# Reshaping a helical minibinder against HicA

The target is the HicA protein from Microbacteriaceae.

Target sequence: MTDATEPLHVSQHHRTTLEHIERHPTTHNLEWNDVIGLLDEIADVREEHDGKFVVKLGEGRIVLTKPKHKDVDEQMVLDLRHLLHNAGYNSEKK

Starting minibinder: MSLRLRRALARLKRLRARYYRERRIYKIEKKLYFSGMAPNTPEYNFHVAMYDRMRARKKAARRAYQRQLALYHRLKAAQ

The two are predicted to dock like this:
């Protein structure tokens, strides 16, 4: 039974994605589908017809473009980390 | 568990269920928005509006859940 007291109704898969975004050194194995699935769950994501994704989370706003291959690049990981940190997300749990 | 905390938890579970329901509806409307319609037709404009409306409903349901979660934790900490 998933604990209803956990924030944001995130699955373990989404929690793993969040941890990968926060990991040091910056990961190179983060898939776009996992990123967008997490963001669609925790943020306000509007997919535009031109292939851009407008993401709003807390006070933050970024625009992402789906990469040509399955994995996101290092710059996108850093942008996501910044967005998540400014919105108060952190992957560490005791 | 106190009655107040139990009631808060019950409401939290109901809001979580509501959020999952709204999320499912949102995903259906998102697929319709991307069904390859020509822009600026009445059908396209209707589905853009529905996509935006369902996105807003999902967001509101998530916010209601988050507010109840914060309340639950405050009540639990006061026990």
């Amino acid at each position: 039974m998933t604990d209803a007291t956990e924030p944001l109704h995130v699955s373990q898969h989404h929690r793993t994605t969040l941890e990968h975004i926060e990991r040091h050194p910056t990961t190179h194995n983060l898939e776009w589908n996992d990123v967008i699935g997490l963001l669609d769950e925790i943020a306000d994501v509007r997919e535009e017809h031109d292939g851009k994704f407008v993401v709003k989370l807390g006070e933050g706003r970024i625009v992402l473009t789906k990469p040509k291959h399955k994995d996101v690049d290092e710059q996108m990981v850093l942008d996501l980390r910044h967005l998540l940190h400014n919105a108060g997300y952190n992957s560490e749990k005791k | 568990m106190s009655l107040r905390l139990r009631r808060a938890l019950a409401r939290l579970k109901r809001l979580r269920a509501r959020y999952y329901r709204e999320r499912r509806i949102y995903k259906i409307e998102k697929k319709l928005y991307f069904s390859g319609m020509a822009p600026n037709t009445p059908e396209y404009n209707f589905h853009v509006a529905m996509y935006d409306r369902m996105r807003a409903r999902k967001k509101a349901a998530r916010r209601a859940y988050q507010r109840q979660l914060a309340l639950y934790h405050r009540l639990k900490a006061a026990q």

Every structure and shift in binding described here is a computer prediction, not a measurement.

## Helix 2 and the target's charged surface

The first variant is R55Y+H73E, both on the binder's helix 2. R55 forms a salt bridge with target D44 and lies against target R46 despite their like charges, while H73 hydrogen bonds to the backbone of target T5. Predicted affinity is far lower than for the starting design, and no reliable pose emerges. Losing the salt bridge is a plausible cause, though either change could be responsible.

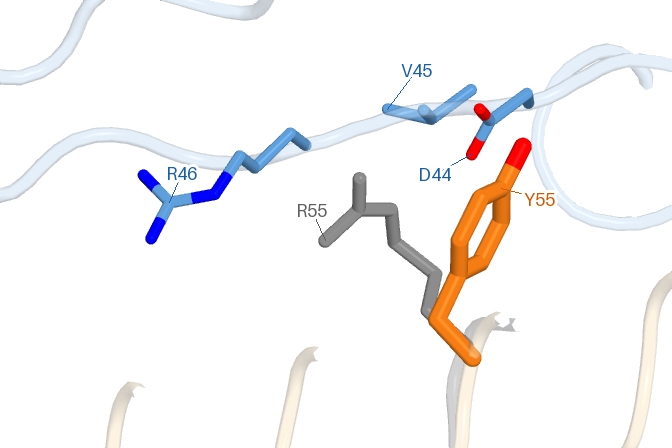
R55Y overlaid on the earlier pose near target D44, V45 and R46, with the old side chain gray, the new one orange and target residues blue. These views use one predicted model apiece and draw its polar contacts as dashes; the text counts only contacts that most of the models share.

R62K+H73E pairs the same change at 73 with a lysine in place of R62, which hydrogen bonds to the backbone of target E41. The modelled interaction gets weaker. Without a trustworthy pose, contacts cannot say why, but H73E is a suspect common to both variants.

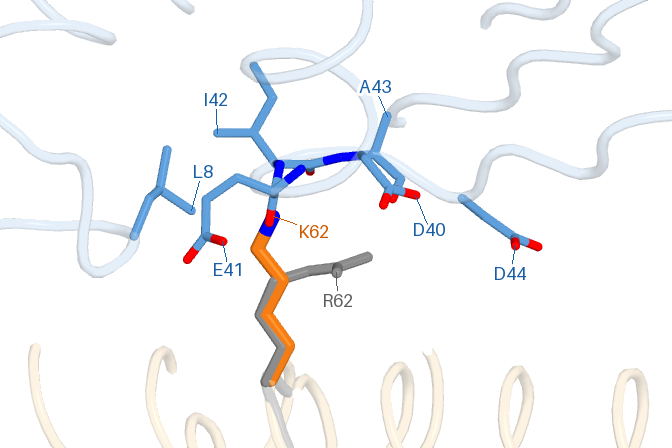
R62K overlaid on the earlier pose, near target L8, E41 and I42.

D52M+Y72R replaces an aspartate that pairs with target R46 and a tyrosine that rests on target T5. It underperforms badly in silico and cannot be placed with confidence. Methionine cannot form the salt bridge and arginine lacks the ring, so either loss may matter. The starting design remains the incumbent, the best so far.

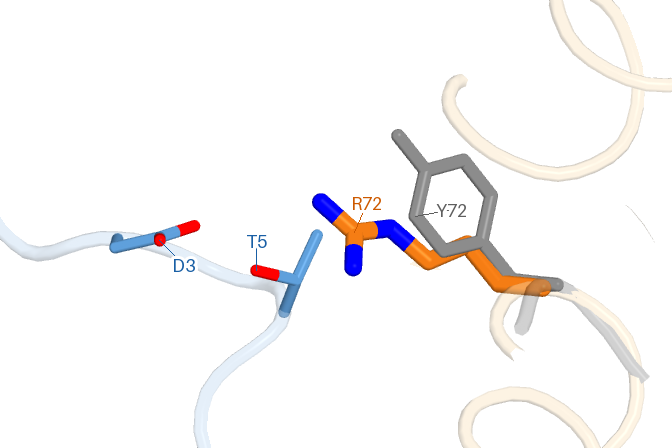
Y72R overlaid on the earlier pose, beside target D3 and T5.

## The target's N-terminal loop and the stretch around its D44

In R16H+K59Y, the outgoing R16 on helix 1 touches target A4 and bonds to the backbone of target T2, while K59 on helix 2 forms a salt bridge with target D44. The pair is predicted to strengthen binding and becomes the incumbent. H16 stays against target A4, and Y59 lies over target A43 and D44. A ring's broad surface may be worth more here than an exposed charge pair, although the changes share the credit.

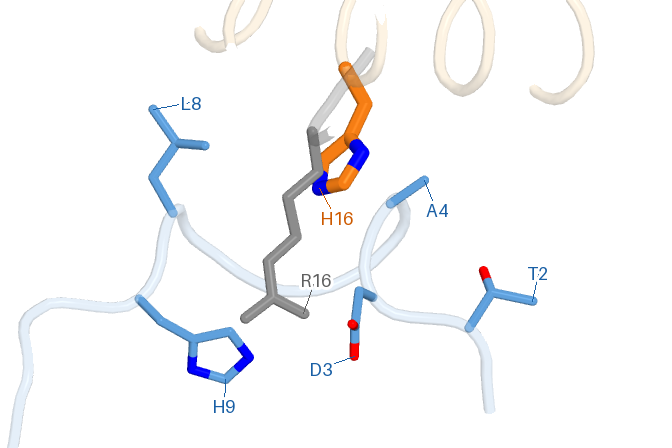
R16H beside target T2, D3 and A4.

M54A trims a helix 2 methionine that has no lasting contact with HicA. Predicted affinity is higher, and the change is carried forward. The alanine has no steady partner either. Binder H16 picks up a contact with target M1, but that hardly explains the gain.

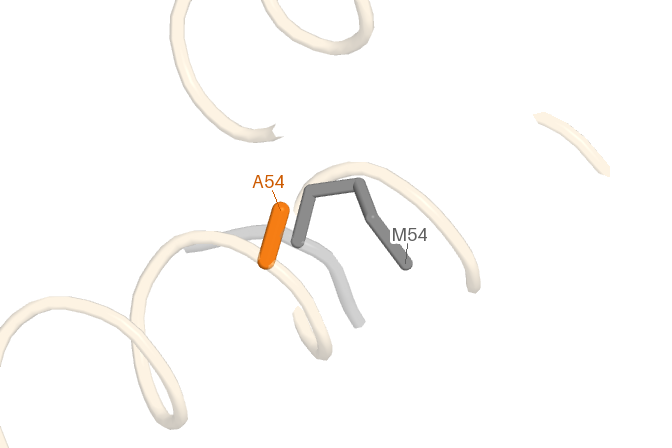
M54A, with no target residue near enough to draw.

K58Y alters a helix 2 lysine that hydrogen bonds to the backbone of target D40. The modelled interaction gets much weaker, leaving no dependable pose. Backbone carbonyls near the end of a helix welcome a flexible, positive donor, and a rigid, neutral tyrosine is probably a poor substitute.

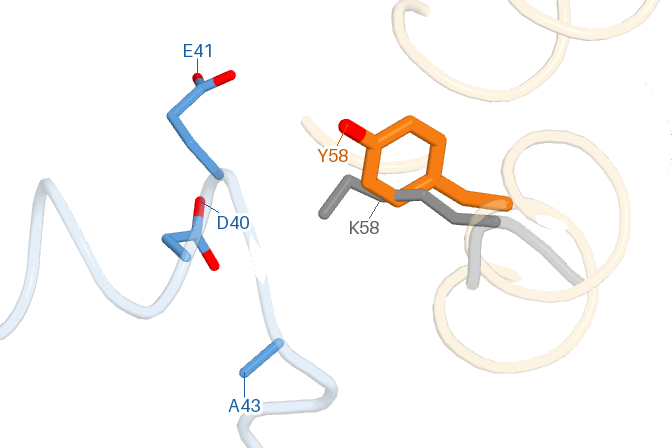
K58Y beside target D40, E41 and A43.

## Along the target's strand and helix

F34L+R55Y changes a helix 1 ring that leans on target E47 and H49, along with the arginine paired with target D44. Predicted affinity falls far below the incumbent's. L34 loses touch with HicA, while Y55 settles against target A43, D44 and K56, bonding to the last one's backbone. Binder Y19 and Y26 also lose their hydrogen bonds to target E41 and D40. The new packing apparently cannot repay these losses.

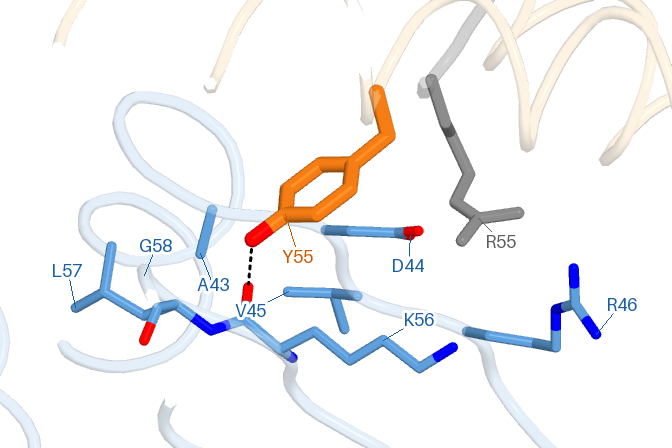
R55Y among target A43, D44, R46 and K56.

Y33D replaces a helix 1 tyrosine that bonds to the backbone of target E47 and both touches and hydrogen bonds to target H49. The change is predicted to weaken binding sharply, and the pose becomes uncertain. The cause could be the missing tyrosine or a new negative charge near target E47.

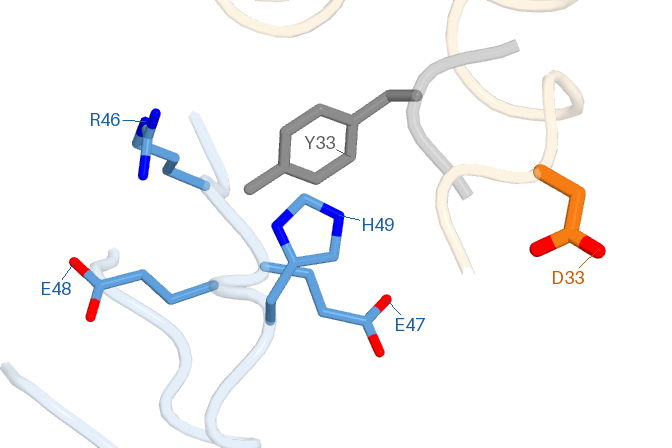
Y33D overlaid on the earlier pose, near target E47, E48 and H49.

R23H+V48Q involves both helices: R23 forms a salt bridge with target E41, and V48 only grazes target R46. This variant underperforms by a wide margin in silico. Q48 remains peripheral, H23 makes no steady contact, and binder Y19 loses its bond to target E41 too. Histidine, shorter and mostly neutral, probably leaves that acid poorly paired.

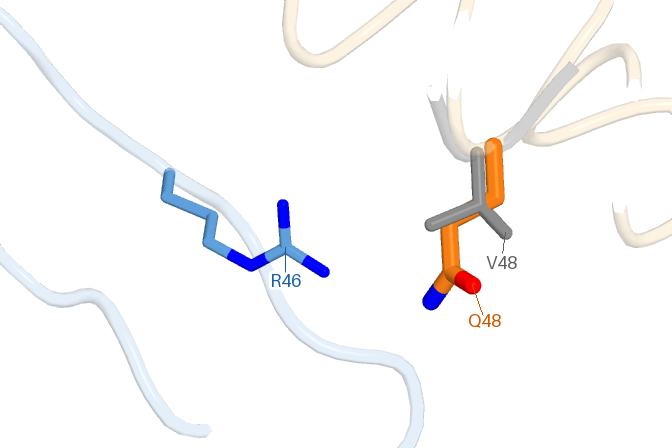
V48Q next to target R46.

## Around the target's A4, P7 and L8

H16R+R62K restores the original arginine at 16 and revisits lysine at 62. In the incumbent, H16 lies along target M1 to A4, while R62 touches target L8 and I42 and forms a salt bridge with target E41. The modelled interaction gets far weaker. R16 keeps target A4 and bonds to the backbone of target D3. K62 keeps the packing but trades the salt bridge for a backbone bond. A looser fit at the target's N-terminus may contribute, as may poorer pairing of its E41.

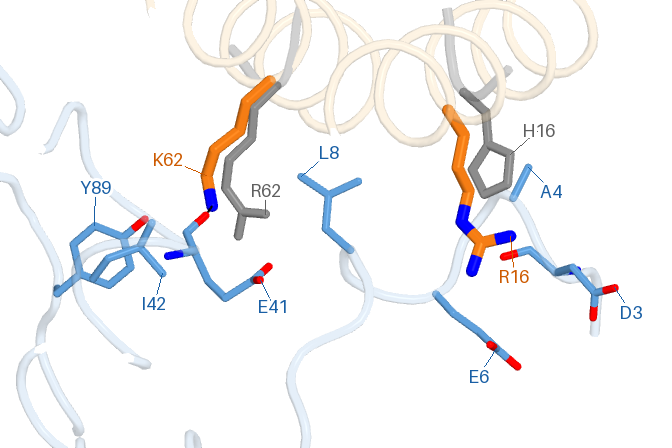
H16R and R62K with target D3, A4, L8, E41 and I42.

Y33V+Y65F changes the tyrosine at target E47 and H49, plus a helix 2 tyrosine that touches target A4 and L8 and bonds to the backbone of target A4 and E6. It outperforms the incumbent in silico and takes its place. V33 has no steady contact, and F65 keeps the packing without the hydrogen bonds. Neither tyrosine's bonds seem essential, which suggests that Y33D suffers from the aspartate itself, perhaps its charge.

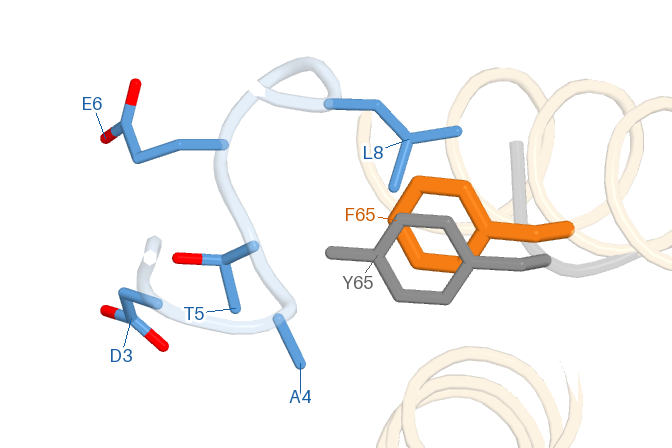
Y65F beside target A4, E6 and L8.

R63L+L69Y acts on helix 2, where R63 only brushes target G58 and E59, and L69 rests on target T5 and E6. Predicted affinity is higher, so both changes are kept. L63 makes no lasting contact, while Y69 lies against target E6 and P7. Aromatic rings often sit well on proline, but this pair does not reveal which change helps.

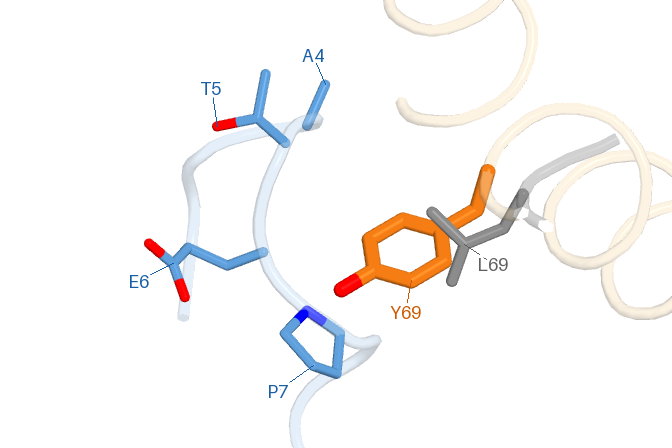
L69Y along target A4, T5, E6 and P7.

## Charge pairs and the packing around them

R55F+Y69L swaps the arginine spanning target D44 and R46 for phenylalanine, and returns the tyrosine on target E6 and P7 to leucine. Predicted binding is much weaker, with no credible pose. Every variant with an aromatic residue at 55 has fared poorly. That points to the salt bridge with target D44, though a second change is present each time.

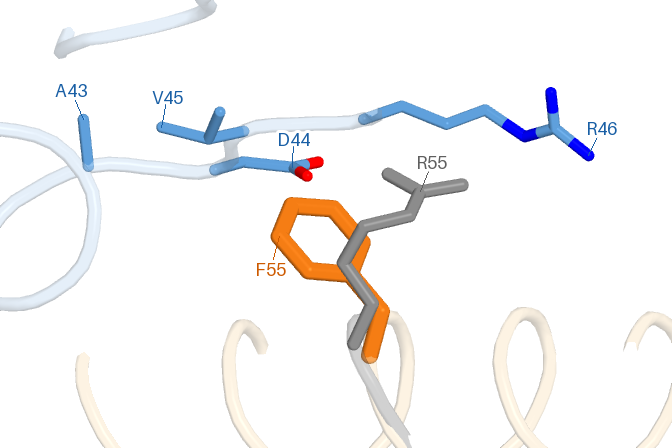
R55F overlaid on the earlier pose, near target D44 and R46.

Y59F+R62V removes the hydroxyl from a tyrosine that covers target A43 and D44 and bonds to the backbone of target G58. It also shortens R62, which now lies on target L8 and I42. Predicted affinity is about the same, and the incumbent stays. F59 loses the bond but extends its packing to target K56 and L57, and V62 keeps both of the arginine's neighbours. Elsewhere, new bonds to target T2 may offset a lost salt bridge to target R46. Both positions seem to serve mainly through packing.

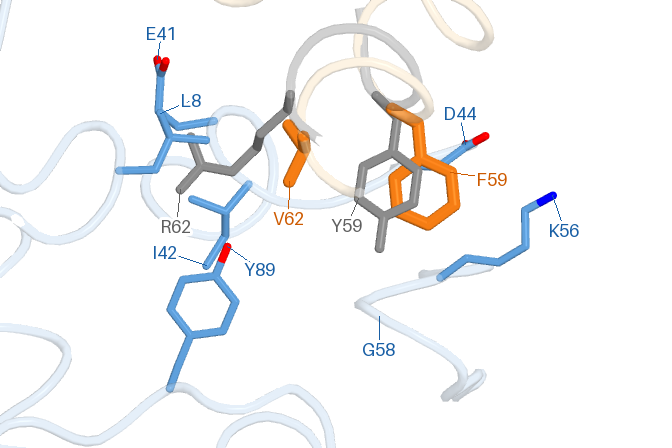
Y59F and R62V with target L8, I42, D44, K56 and G58.

K30R+D52E preserves the charges of two salt bridges, from K30 on helix 1 to target D40 and from D52 on helix 2 to target R46. The variant underperforms heavily in silico. Both bridges survive, so the contacts offer no explanation, although longer side chains might make them with more strain.

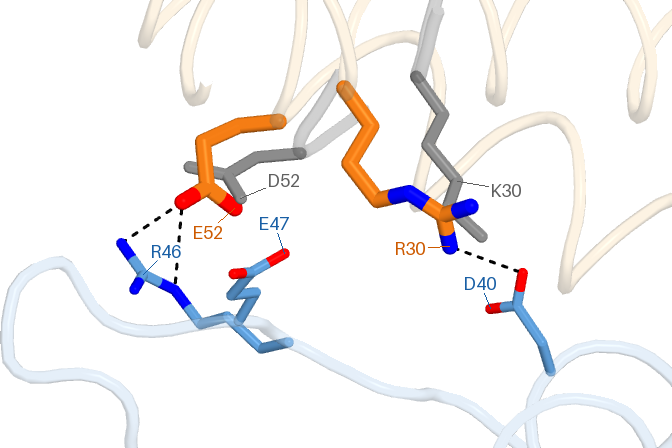
K30R and D52E with target D40, R46 and E47.

## Bonds to the target's backbone

Y69N puts a small polar residue in place of the ring on target E6 and P7. The modelled interaction is essentially unchanged, and Y69 is retained. N69 hydrogen bonds to the backbone of target P7, which may compensate for the lost packing. A ring appears optional here.

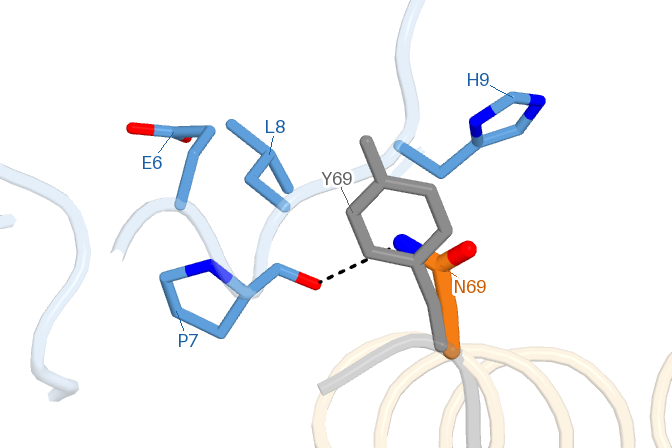
Y69N near target E6, P7 and L8, with the old binder overlaid on the new pose.

In Y20R+K58R, the outgoing Y20 on helix 1 touches target L8 and bonds to the backbone of target H9, while K58 bonds to the backbone of target D40 and E41. The variant roughly ties the incumbent in silico and is not adopted. R20 has no steady partner, but R58 keeps the lysine's bonds and also reaches the backbone of target A43. Set beside K58Y, this suggests that 58 needs a positive hydrogen bond donor.

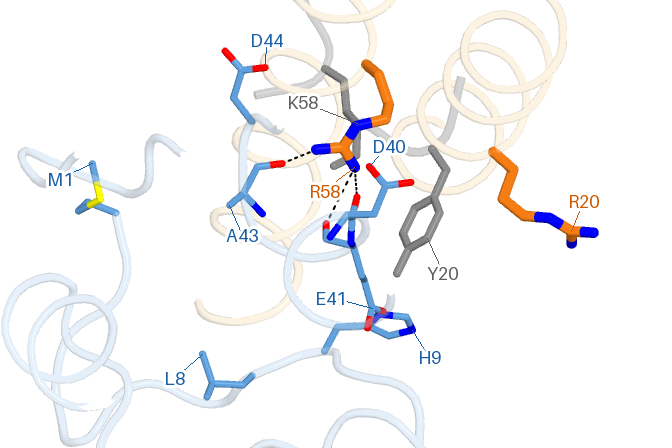
Y20R and K58R with target L8, H9, D40, E41 and A43.

Y51F+Q66V changes two helix 2 residues: Y51 bonds to the backbone of target E47, and Q66 skims target L8 and Y89. The pair is predicted to weaken binding greatly. V66 stays marginal and F51 loses steady contact, while binder F34 and D52 let go of target E47 and R46. The Y51 hydroxyl probably helps hold this region against the strand, though Q66V may share the blame.

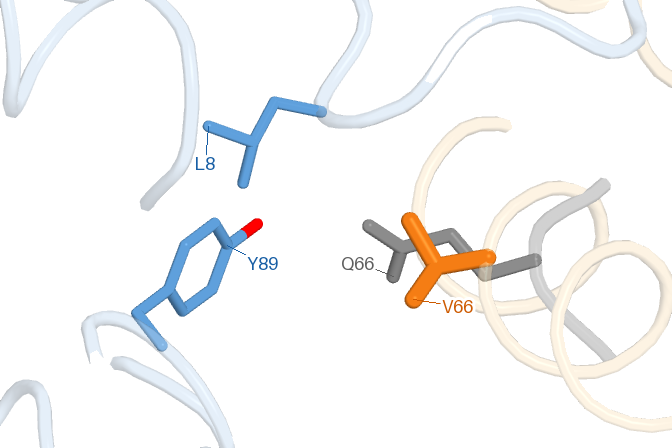
Q66V near target L8 and Y89.

## The whole interface

The best design overall is the incumbent left by R63L+L69Y. It carries R16H+Y33V+M54A+K59Y+R63L+Y65F+L69Y, has a confidently modelled interface, and shows far higher predicted affinity than the start.

Final sequence: MSLRLRRALARLKRLHARYYRERRIYKIEKKLVFSGMAPNTPEYNFHVAMYDRARARKYAARLAFQRQYALYHRLKAAQ

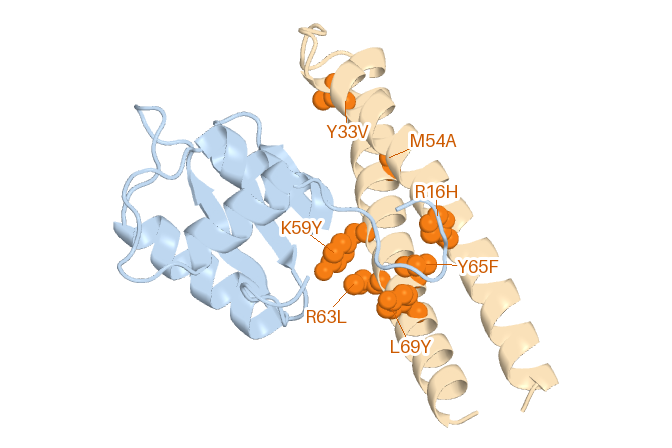
The final complex, with HicA pale blue, the binder pale orange and side chains that differ from the start as orange spheres.

The predictions favor a binder that meets HicA's helix and strand with closely matched polar groups. Binder R23, K30 and R55 pair with target E41, D40 and D44 respectively, and binder D52 pairs with target R46. Tyrosines at binder 26 and 51 bond to target D40 and the backbone of target E47, while lysine or arginine at binder 58 meets the backbone near the end of the target's helix.

Around that centre, the predictions favor packing: histidine at binder 16 on target A4, an aromatic at 59 over target A43 and D44, and phenylalanine at 65 against target L8. Binder 62 can cover target L8 and I42 with arginine or, alongside Y59F, valine. Binder 69 accepts tyrosine or asparagine, and alanine is preferred to methionine at 54.

The clearest things to avoid in the binder are aspartate at 33 and tyrosine at 58. Paired changes also warn against aromatics at 55, histidine at 23, phenylalanine at 51, lysine at 62 and glutamate at 73. Even keeping the charges while lengthening the side chains at 30 and 52 is predicted to be costly.